# Fitting a nanobody to a FeoA family protein

The starting design is a 117-residue nanobody that sits against the strands and neighbouring loops of a FeoA family protein from Coriobacteriia.

Target sequence: MSKLSDAATGDVAVISGVEGDARFVGRVTSIGLTVGCEVQVLQNVRKRPVLVYGRDSVIAVDAEDCARIDVQVRS

Starting nanobody: QLQLVESGGGLVQAGGSLRLSCTASGSTEWMGWFRQGPGKEREFVASIYVEDGSTYYVDSVKGRFTISRDNAKNTLYLQMNSLKSEDTAVYYCAAVSDLRSGAKLHWGKGTRVTVSS

In silico complex, binder last:
């Protein structure tokens, strides 16, 4: 099980979990990153938010937040 | 609200070239191109970080497409060379004005590209 912070640019990943308190989980959910959601990592570069594309939306996620989002990268 | 206006789409023969443009109404930190082919989901094509000009391309267009930006005109370009029929799609300009966790993408209305054989 990997973190969104570990996914490489171009990876397709499915959200498998969100680790944090209720406020964090609520915030991540409200921006569209729910368990079972498939996203494509558009860019993941050091010291910048990770950009993901899913459900016809692009979402920027801080590197700190990405370290608390579990994903399964698809092969 | 940030607005994006695309232009440059059209009909072109396979092997040909087109250049798409997208003018943004305000400041952006990230811009990109997406496309949606007939009967397909919208897919990412290429992007650029405005601050340092770094770019990323999906493998299917790498070496054929070039993304660039004119900062003075606030305009994003996509130079498409060696076009193939599978490049036929509506092309959408996309941008993020401020890169923060939870920032949402702004979309243009799209410009149609048709590649004939």
């Amino acid at each position: 099980m990997s973190k969104l912070s570990d996914a490489a640019t171009g990876d397709v990943a499915v959200i498998s979990g969100v680790e944090g308190d209720a406020r964090f989980v609520g915030r991540v959910t409200s921006i569209g990153l729910t368990v079972g959601c498939e996203v494509q990592v558009l860019q993941n570069v050091r010291k910048r938010p990770v950009l993901v594309y899913g459900r016809d939306s692009v979402i920027a996620v801080d590197a700190e937040d990405c370290a608390r989002i579990d994903v399964q990268v698809r092969s | 609200q940030l607005q994006l206006v695309e232009s440059g789409g059209g009909l072109v023969q396979a092997g040909g070239s087109l250049r798409l443009s997208c003018t943004a109404s305000g400041s952006t930190e990230w811009m990109g191109w997406f496309r949606q082919g007939p009967g397909k989901e919208r897919e990412f094509v290429a992007s650029i970080y405005v601050e340092d000009g770094s770019t990323y391309y999906v493998d299917s267009v790498k070496g054929r497409f070039t993304i660039s930006r004119d900062n003075a005109k606030n305009t994003l370009y996509l130079q498409m060379n060696s076009l193939k029929s599978e490049d036929t799609a509506v092309y959408y300009c996309a941008a993020v004005s401020d890169l923060r966790s939870g920032a949402k993408l702004h979309w243009g209305k799209g410009t149609r590209v048709t590649v004939s054989s």

Residues are numbered sequentially along each chain, not by an antibody scheme. The nanobody's W30 lies against target L42 and L51 and hydrogen bonds to Q43. Binder F44 also meets L42, while L99 meets L51, L105 meets target V58, and F34 and W107 rest on target Y53. Binder Y49 covers target Q43 and R48, and binder Y56 reaches target T9. Salt bridges join binder R42 to target D56 and binder D52 to target R48.

All structures and all shifts in binding described here are computed predictions, with no measurement to confirm them.

## Trial 1

Problem: Binder S101 only grazes target A60 and D62. What happens when S101W puts a large aromatic ring there?

Solution: The design ranks about the same, and the change is dropped. Tryptophan reaches target R27, V28, I31, V61 and D65, so a broader contact does not by itself improve predicted binding.

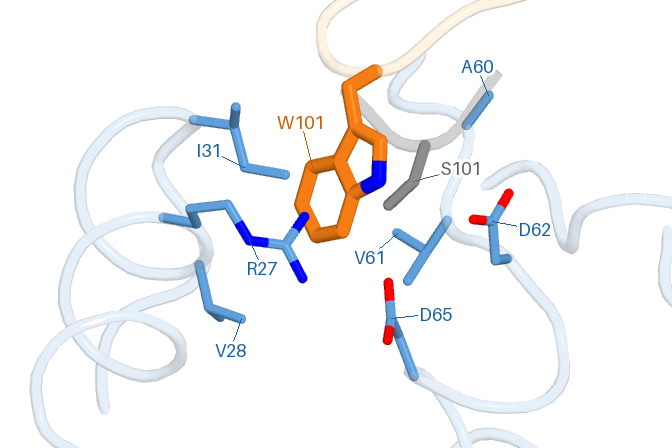
S101W is shown near target R27, I31, V61 and D65, with the old side chain gray, the new one orange and target residues blue. These views use one predicted model apiece and draw its polar contacts as dashes; the discussion ignores those that don't recur across predictions.

## Trial 2

Problem: Binder L105 rests against target V58. How does the shorter side chain of L105V fare?

Solution: It ranks higher and becomes the best design so far. Valine keeps the V58 contact; elsewhere, binder S101 gains a hydrogen bond to target D62 and binder W107 leaves target Y53. Valine favors an extended backbone, which may suit a position beside a target strand.

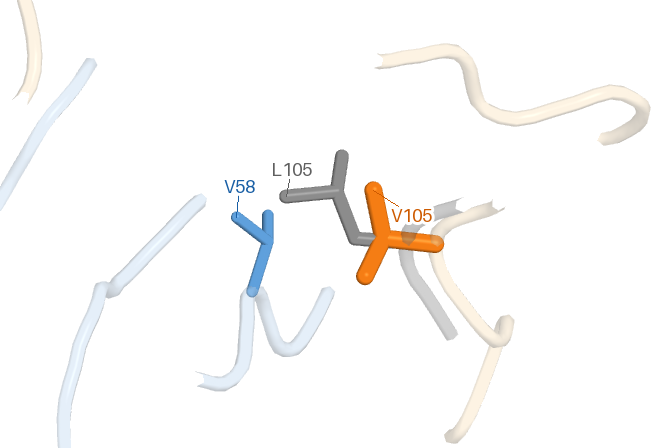
L105V is shown beside target V58.

## Trial 3

Problem: Binder K104 has no lasting contact with the target. Does K104R, exchanging one positive side chain for another, matter?

Solution: The ranking hardly moves, and lysine stays. Arginine finds no stable partner either, so its extra hydrogen-bonding capacity appears to go unused.

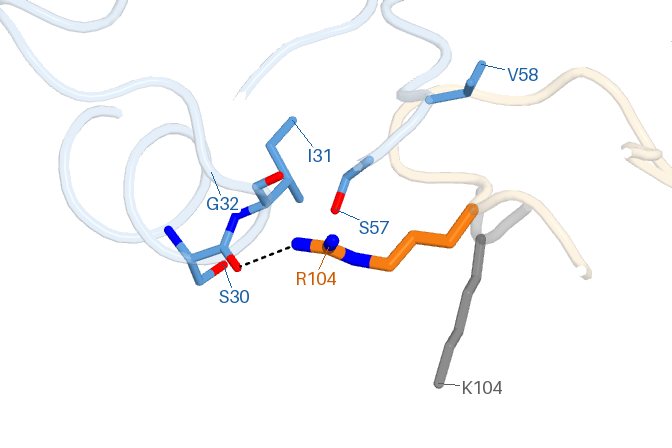
K104R is shown with target S30, I31, S57 and V58.

## Trial 4

Problem: Binder Y56 lies against target T9 and L42, while binder A103 brushes target V58, I59 and A60. What comes of pairing Y56I with A103I?

Solution: The pair ranks lower and is discarded. I56 keeps T9 but loses L42, and I103 makes only the light contacts alanine made. Binder W107 regains target Y53, but hydrogen bonds from binder W30 to target Q43 and from binder S101 to target D62 are lost. Those losses may explain the result, though neither change is isolated.

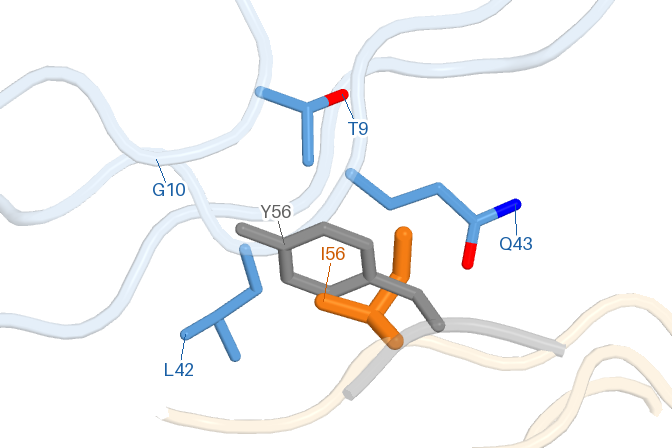
Y56I is shown with target T9, G10, L42 and Q43.

## Trial 5

Problem: In the best design so far, binder S101 hydrogen bonds to target D62 and D65, and A103 skims target V58 through A60. Where do S101N and A103L together leave the design?

Solution: They leave it ranked lower, and neither is kept. N101 has no stable contact, and L103 only grazes V58. Although binder W107 returns to target Y53, other contacts go, including the backbone bond between binder G102 and target A60. The larger side chains may keep this loop from seating closely.

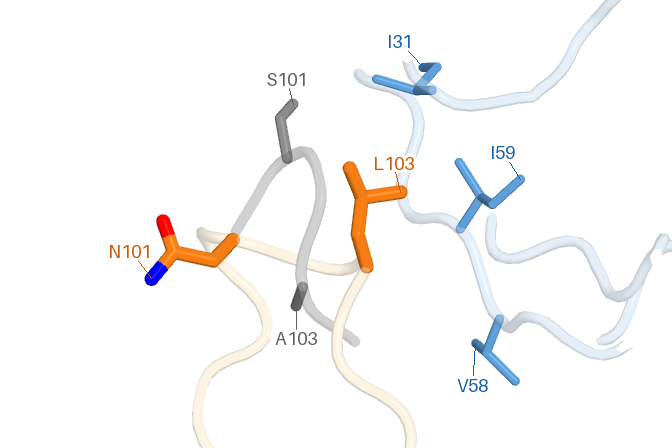
S101N and A103L are shown near target I31, V58 and I59, with the old binder laid onto the new pose.

## Trial 6

Problem: Binder R100 makes glancing contact with target P49, A60 and D62. What does removing its charge with R100V do?

Solution: The design holds about the same rank, so arginine remains. Valine just reaches A60, and the backbone of binder S101 loses a hydrogen bond to D62. The charge seems to contribute little.

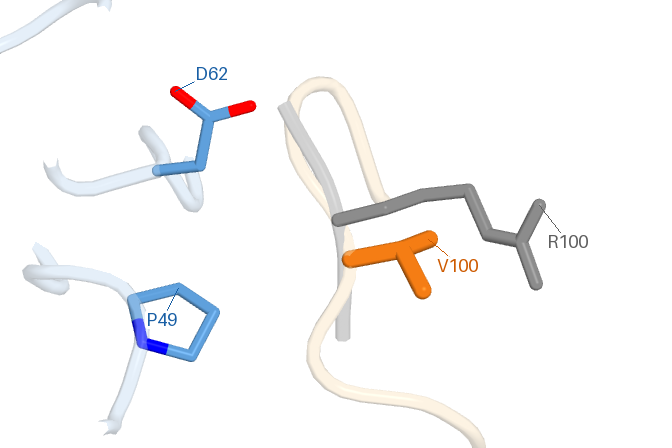
R100V is shown with target P49 and D62.

## Trial 7

Problem: Binder E51 forms a salt bridge with target R48, and binder Y56 touches target T9 and L42. How do E51H and Y56V fare together?

Solution: They rank level with the best design so far and are set aside. H51 loses the bridge, V56 keeps only T9, and binder S101 loses a hydrogen bond to target D62. Binder D52 also pairs with R48, which may make E51 dispensable.

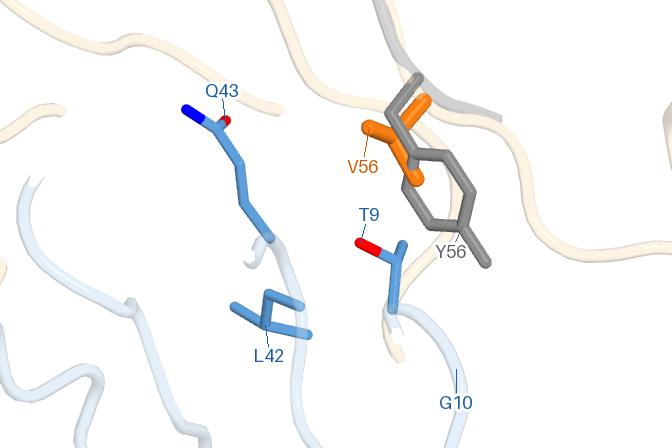
Y56V is shown with target T9, G10, L42 and Q43.

## Trial 8

Problem: Binder D52 has its own salt bridge to target R48. What follows when D52W replaces the acid with an aromatic ring?

Solution: The rank is essentially unchanged, and aspartate stays. Tryptophan lightly touches target V45 and R48, while binder Y56 picks up target G10. These contacts might offset the missing bridge.

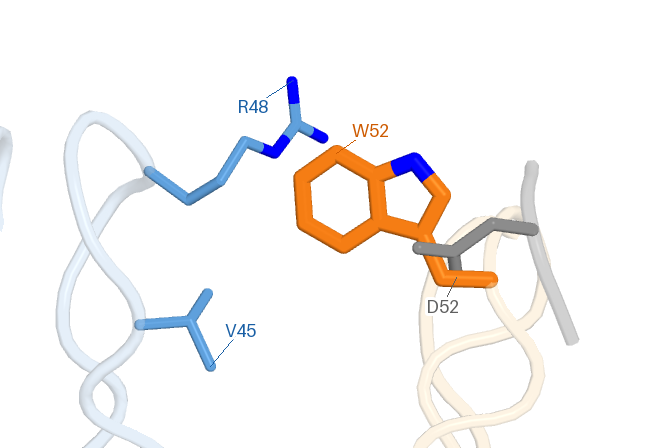
D52W is shown beside target V45 and R48.

## Trial 9

Problem: Binder V96 has no regular target partner, and A103 only brushes target V58, I59 and A60. What is the effect of V96I with A103S?

Solution: This design ranks higher, and both changes join L105V in the best design so far. I96 just reaches target L51 and V58, and the backbone of S103 hydrogen bonds to that of A60. Better backbone pairing or added nonpolar bulk could be responsible; this trial cannot separate them.

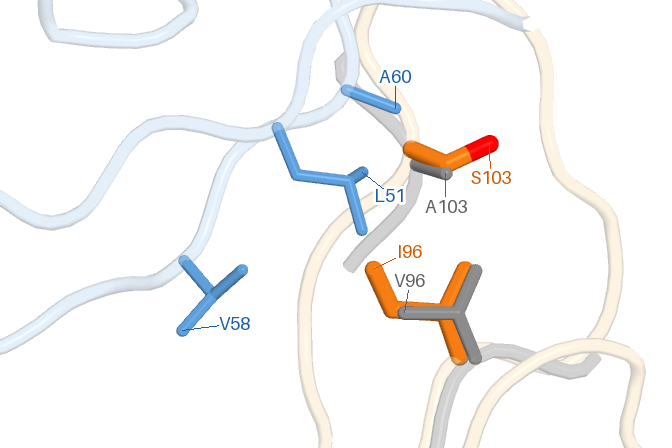
A103S and V96I are shown with target L51, V58 and A60.

## Trial 10

Problem: Binder S103 now pairs with the backbone of target A60. How does the bulkier, nonpolar S103I compare?

Solution: The two rank about equally, and serine is retained. Isoleucine makes the same backbone bond, suggesting that the serine hydroxyl is not essential.

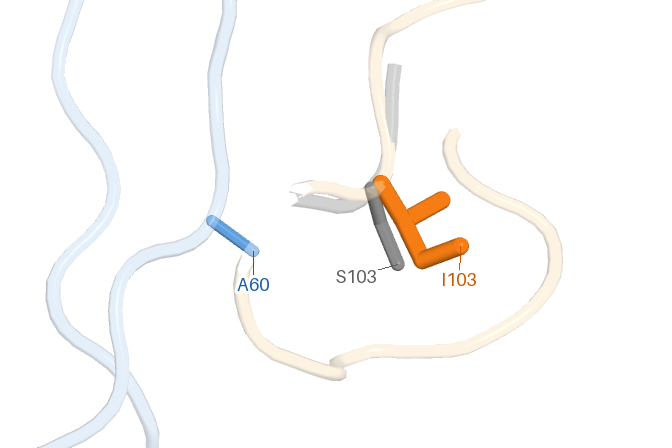
S103I is shown beside target A60.

## Trial 11

Problem: Binder R100 sits at the fringe of target P49 and A60. What if R100G removes its side chain altogether?

Solution: No real difference in rank appears, and the change is not kept. Glycine still grazes A60. As with valine, the side chain here seems to matter little.

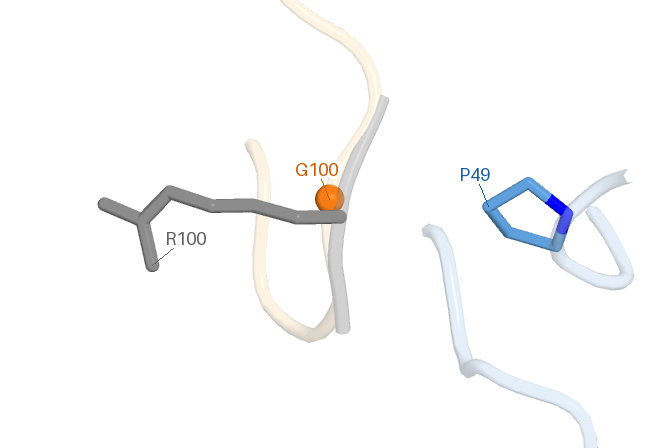
R100G is shown near target P49.

## Trial 12

Problem: Binder V105 lies against target V58, and their backbones share a hydrogen bond. What does V105Y bring?

Solution: The ranking stays about where it is, so valine continues. Tyrosine contacts target S57 and V58 and hydrogen bonds to S57, while binder Y49 gains target L51. The backbone bond to V58 is gone, so gains and losses may cancel.

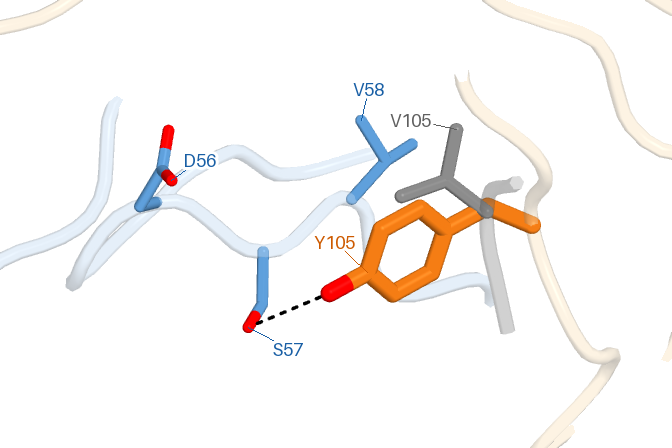
V105Y is shown with target D56, S57 and V58.

## Trial 13

Problem: Binder D98 makes no persistent target contact. D98E keeps its charge and adds one methylene group. Does the rank move?

Solution: The design ranks far higher and becomes the best design so far. E98 has no persistent contact either, while binder Y56 shifts from target T9 to V45. The contacts do not explain so large a gain, though an indirect effect on loop shape is possible.

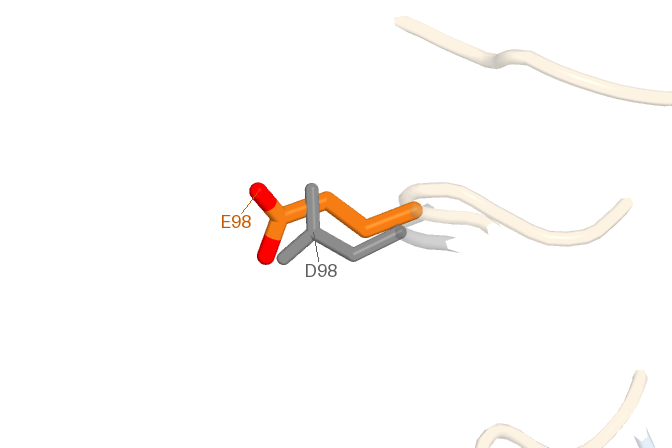
D98E is shown with no target residue close enough to be drawn.

## Trial 14

Problem: Binder Y49 spreads across target Q43, V45 and R48. How does the smaller ring of Y49H do?

Solution: It ranks lower, and tyrosine stays. Histidine touches only R48. Binder W30 and S47 lose their hydrogen bonds to Q43, binder E51 loses its bridge to R48, and Y56 moves back to target T9 and L42. The tyrosine ring probably helps organize this whole patch.

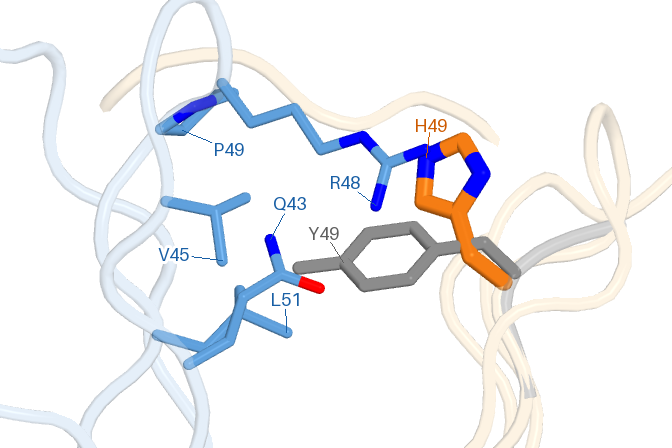
Y49H is shown with target Q43, V45, R48, P49 and L51.

## Trial 15

Problem: Binder S54 hydrogen bonds to target R48. What results when S54E places a negative charge there?

Solution: The variant ranks much the same and is not carried forward. Glutamate forms a salt bridge with R48, but with binder E51 and D52 already there, another acid may add little.

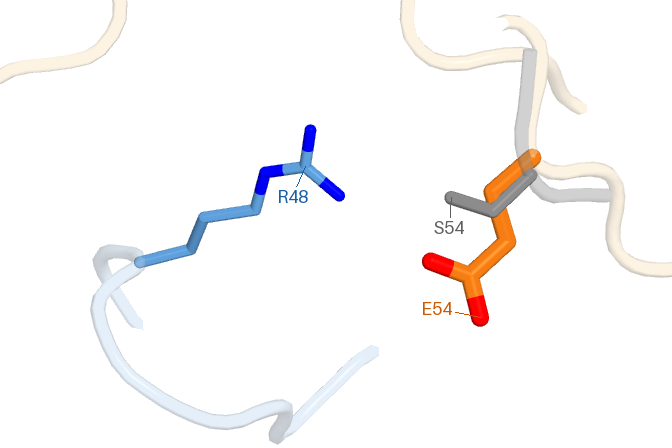
S54E is shown beside target R48.

## Trial 16

Problem: Binder Y49 contacts target Q43, V45 and the positively charged R48. How does an acid in its place, Y49E, fare?

Solution: The design ranks far lower, and the change is rejected. Glutamate bridges to R48 and hydrogen bonds to Q43 but loses V45. Binder S47 and S54 lose their bonds to Q43 and R48, respectively. Together with Y49H, this suggests that broad aromatic coverage matters more here than charge pairing.

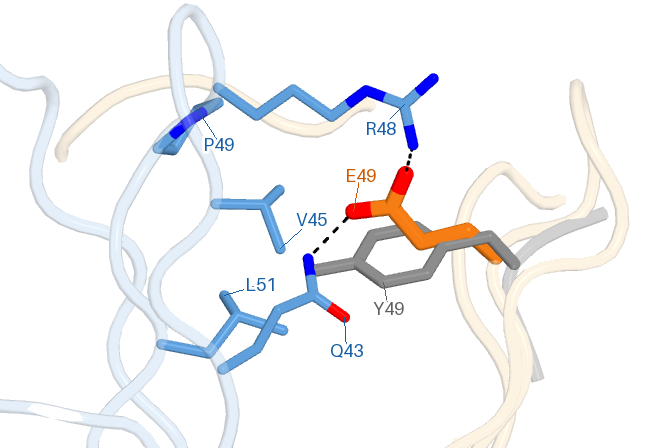
Y49E is shown with target Q43, V45, R48, P49 and L51.

## Trial 17

Problem: Binder W30 rests on target L42 and L51 and hydrogen bonds to Q43. Binder V105 meets target S57 and V58, bonding to the V58 backbone. What do W30F and V105F do together?

Solution: They rank far lower, and both are dropped. F30 touches Q43 and L51 but loses L42 and lacks the ring NH for a hydrogen bond. F105 keeps only its packing against V58. Binder S47 and Y49 also lose hold of Q43, and Y49 of V45. Since tyrosine is tolerated at 105 in an earlier design, W30F is the likelier cause, but it is not tested alone.

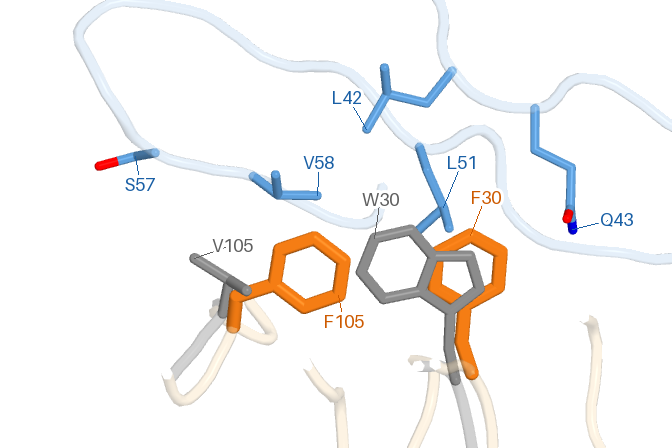
W30F and V105F are shown with target L42, Q43, L51, S57 and V58.

## Trial 18

Problem: Binder D52 still forms its salt bridge with target R48. Where does D52Y place the design?

Solution: It ranks far lower, so aspartate stays. Tyrosine lies against R48 without the charge pairing. Binder W30 and S47 lose their bonds to target Q43, and binder Y49 leaves target V45. Because D52W is tolerated in an earlier design, this wider disturbance is a likelier reason than the missing bridge alone.

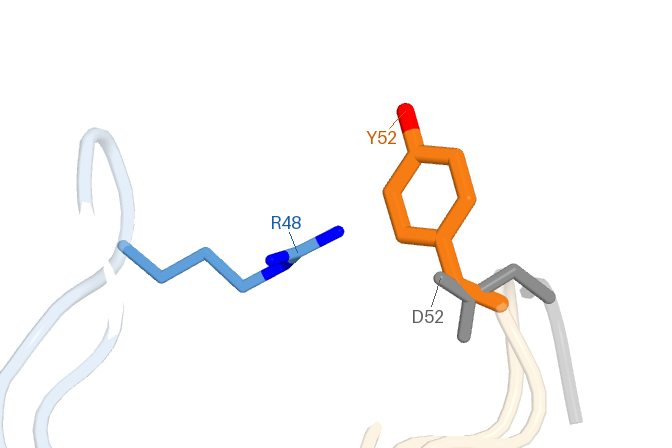
D52Y is shown beside target R48.

## The final design and what the target wants

The best design overall comes from trial 13. It carries V96I, D98E, A103S and L105V, ranks far higher than the start, and has a confidently predicted interface.

Final nanobody: QLQLVESGGGLVQAGGSLRLSCTASGSTEWMGWFRQGPGKEREFVASIYVEDGSTYYVDSVKGRFTISRDNAKNTLYLQMNSLKSEDTAVYYCAAISELRSGSKVHWGKGTRVTVSS

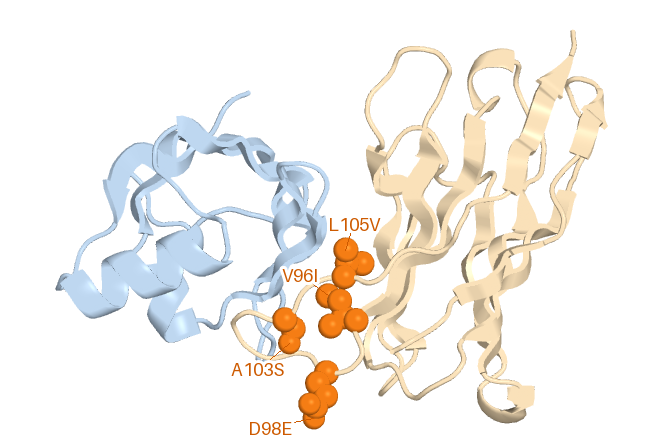
The whole final complex is shown with the target pale blue, the binder pale orange and the side chains that differ from the start as orange spheres.

The predictions favor large aromatic residues at binder positions 30 and 49, where tryptophan and tyrosine cover target L42, Q43, V45, R48 and L51. Hydrogen bonds from binder W30 and S47 to Q43 look important, since every lower-ranking variant loses at least one. Target R48 is met by binder E51, D52 and S54, and a further acid brings no predicted gain. Binder F34, R42, F44 and W107 complete the surrounding interface but are never varied.

Along target S57 to D65, the predictions favor a closely seated binder loop: a small polar S101, backbone pairing through positions 102, 103 and 105, and valine over leucine at 105. They also favor I96 and S103 as a pair, and glutamate at 98 despite its lack of direct contact. Positions 100 and 104 tolerate the changes tried.

The changes to avoid, by these predictions, are replacing Y49 with a smaller or charged residue, placing tyrosine at 52, and the pairs W30F with V105F, S101N with A103L, and Y56I with A103I.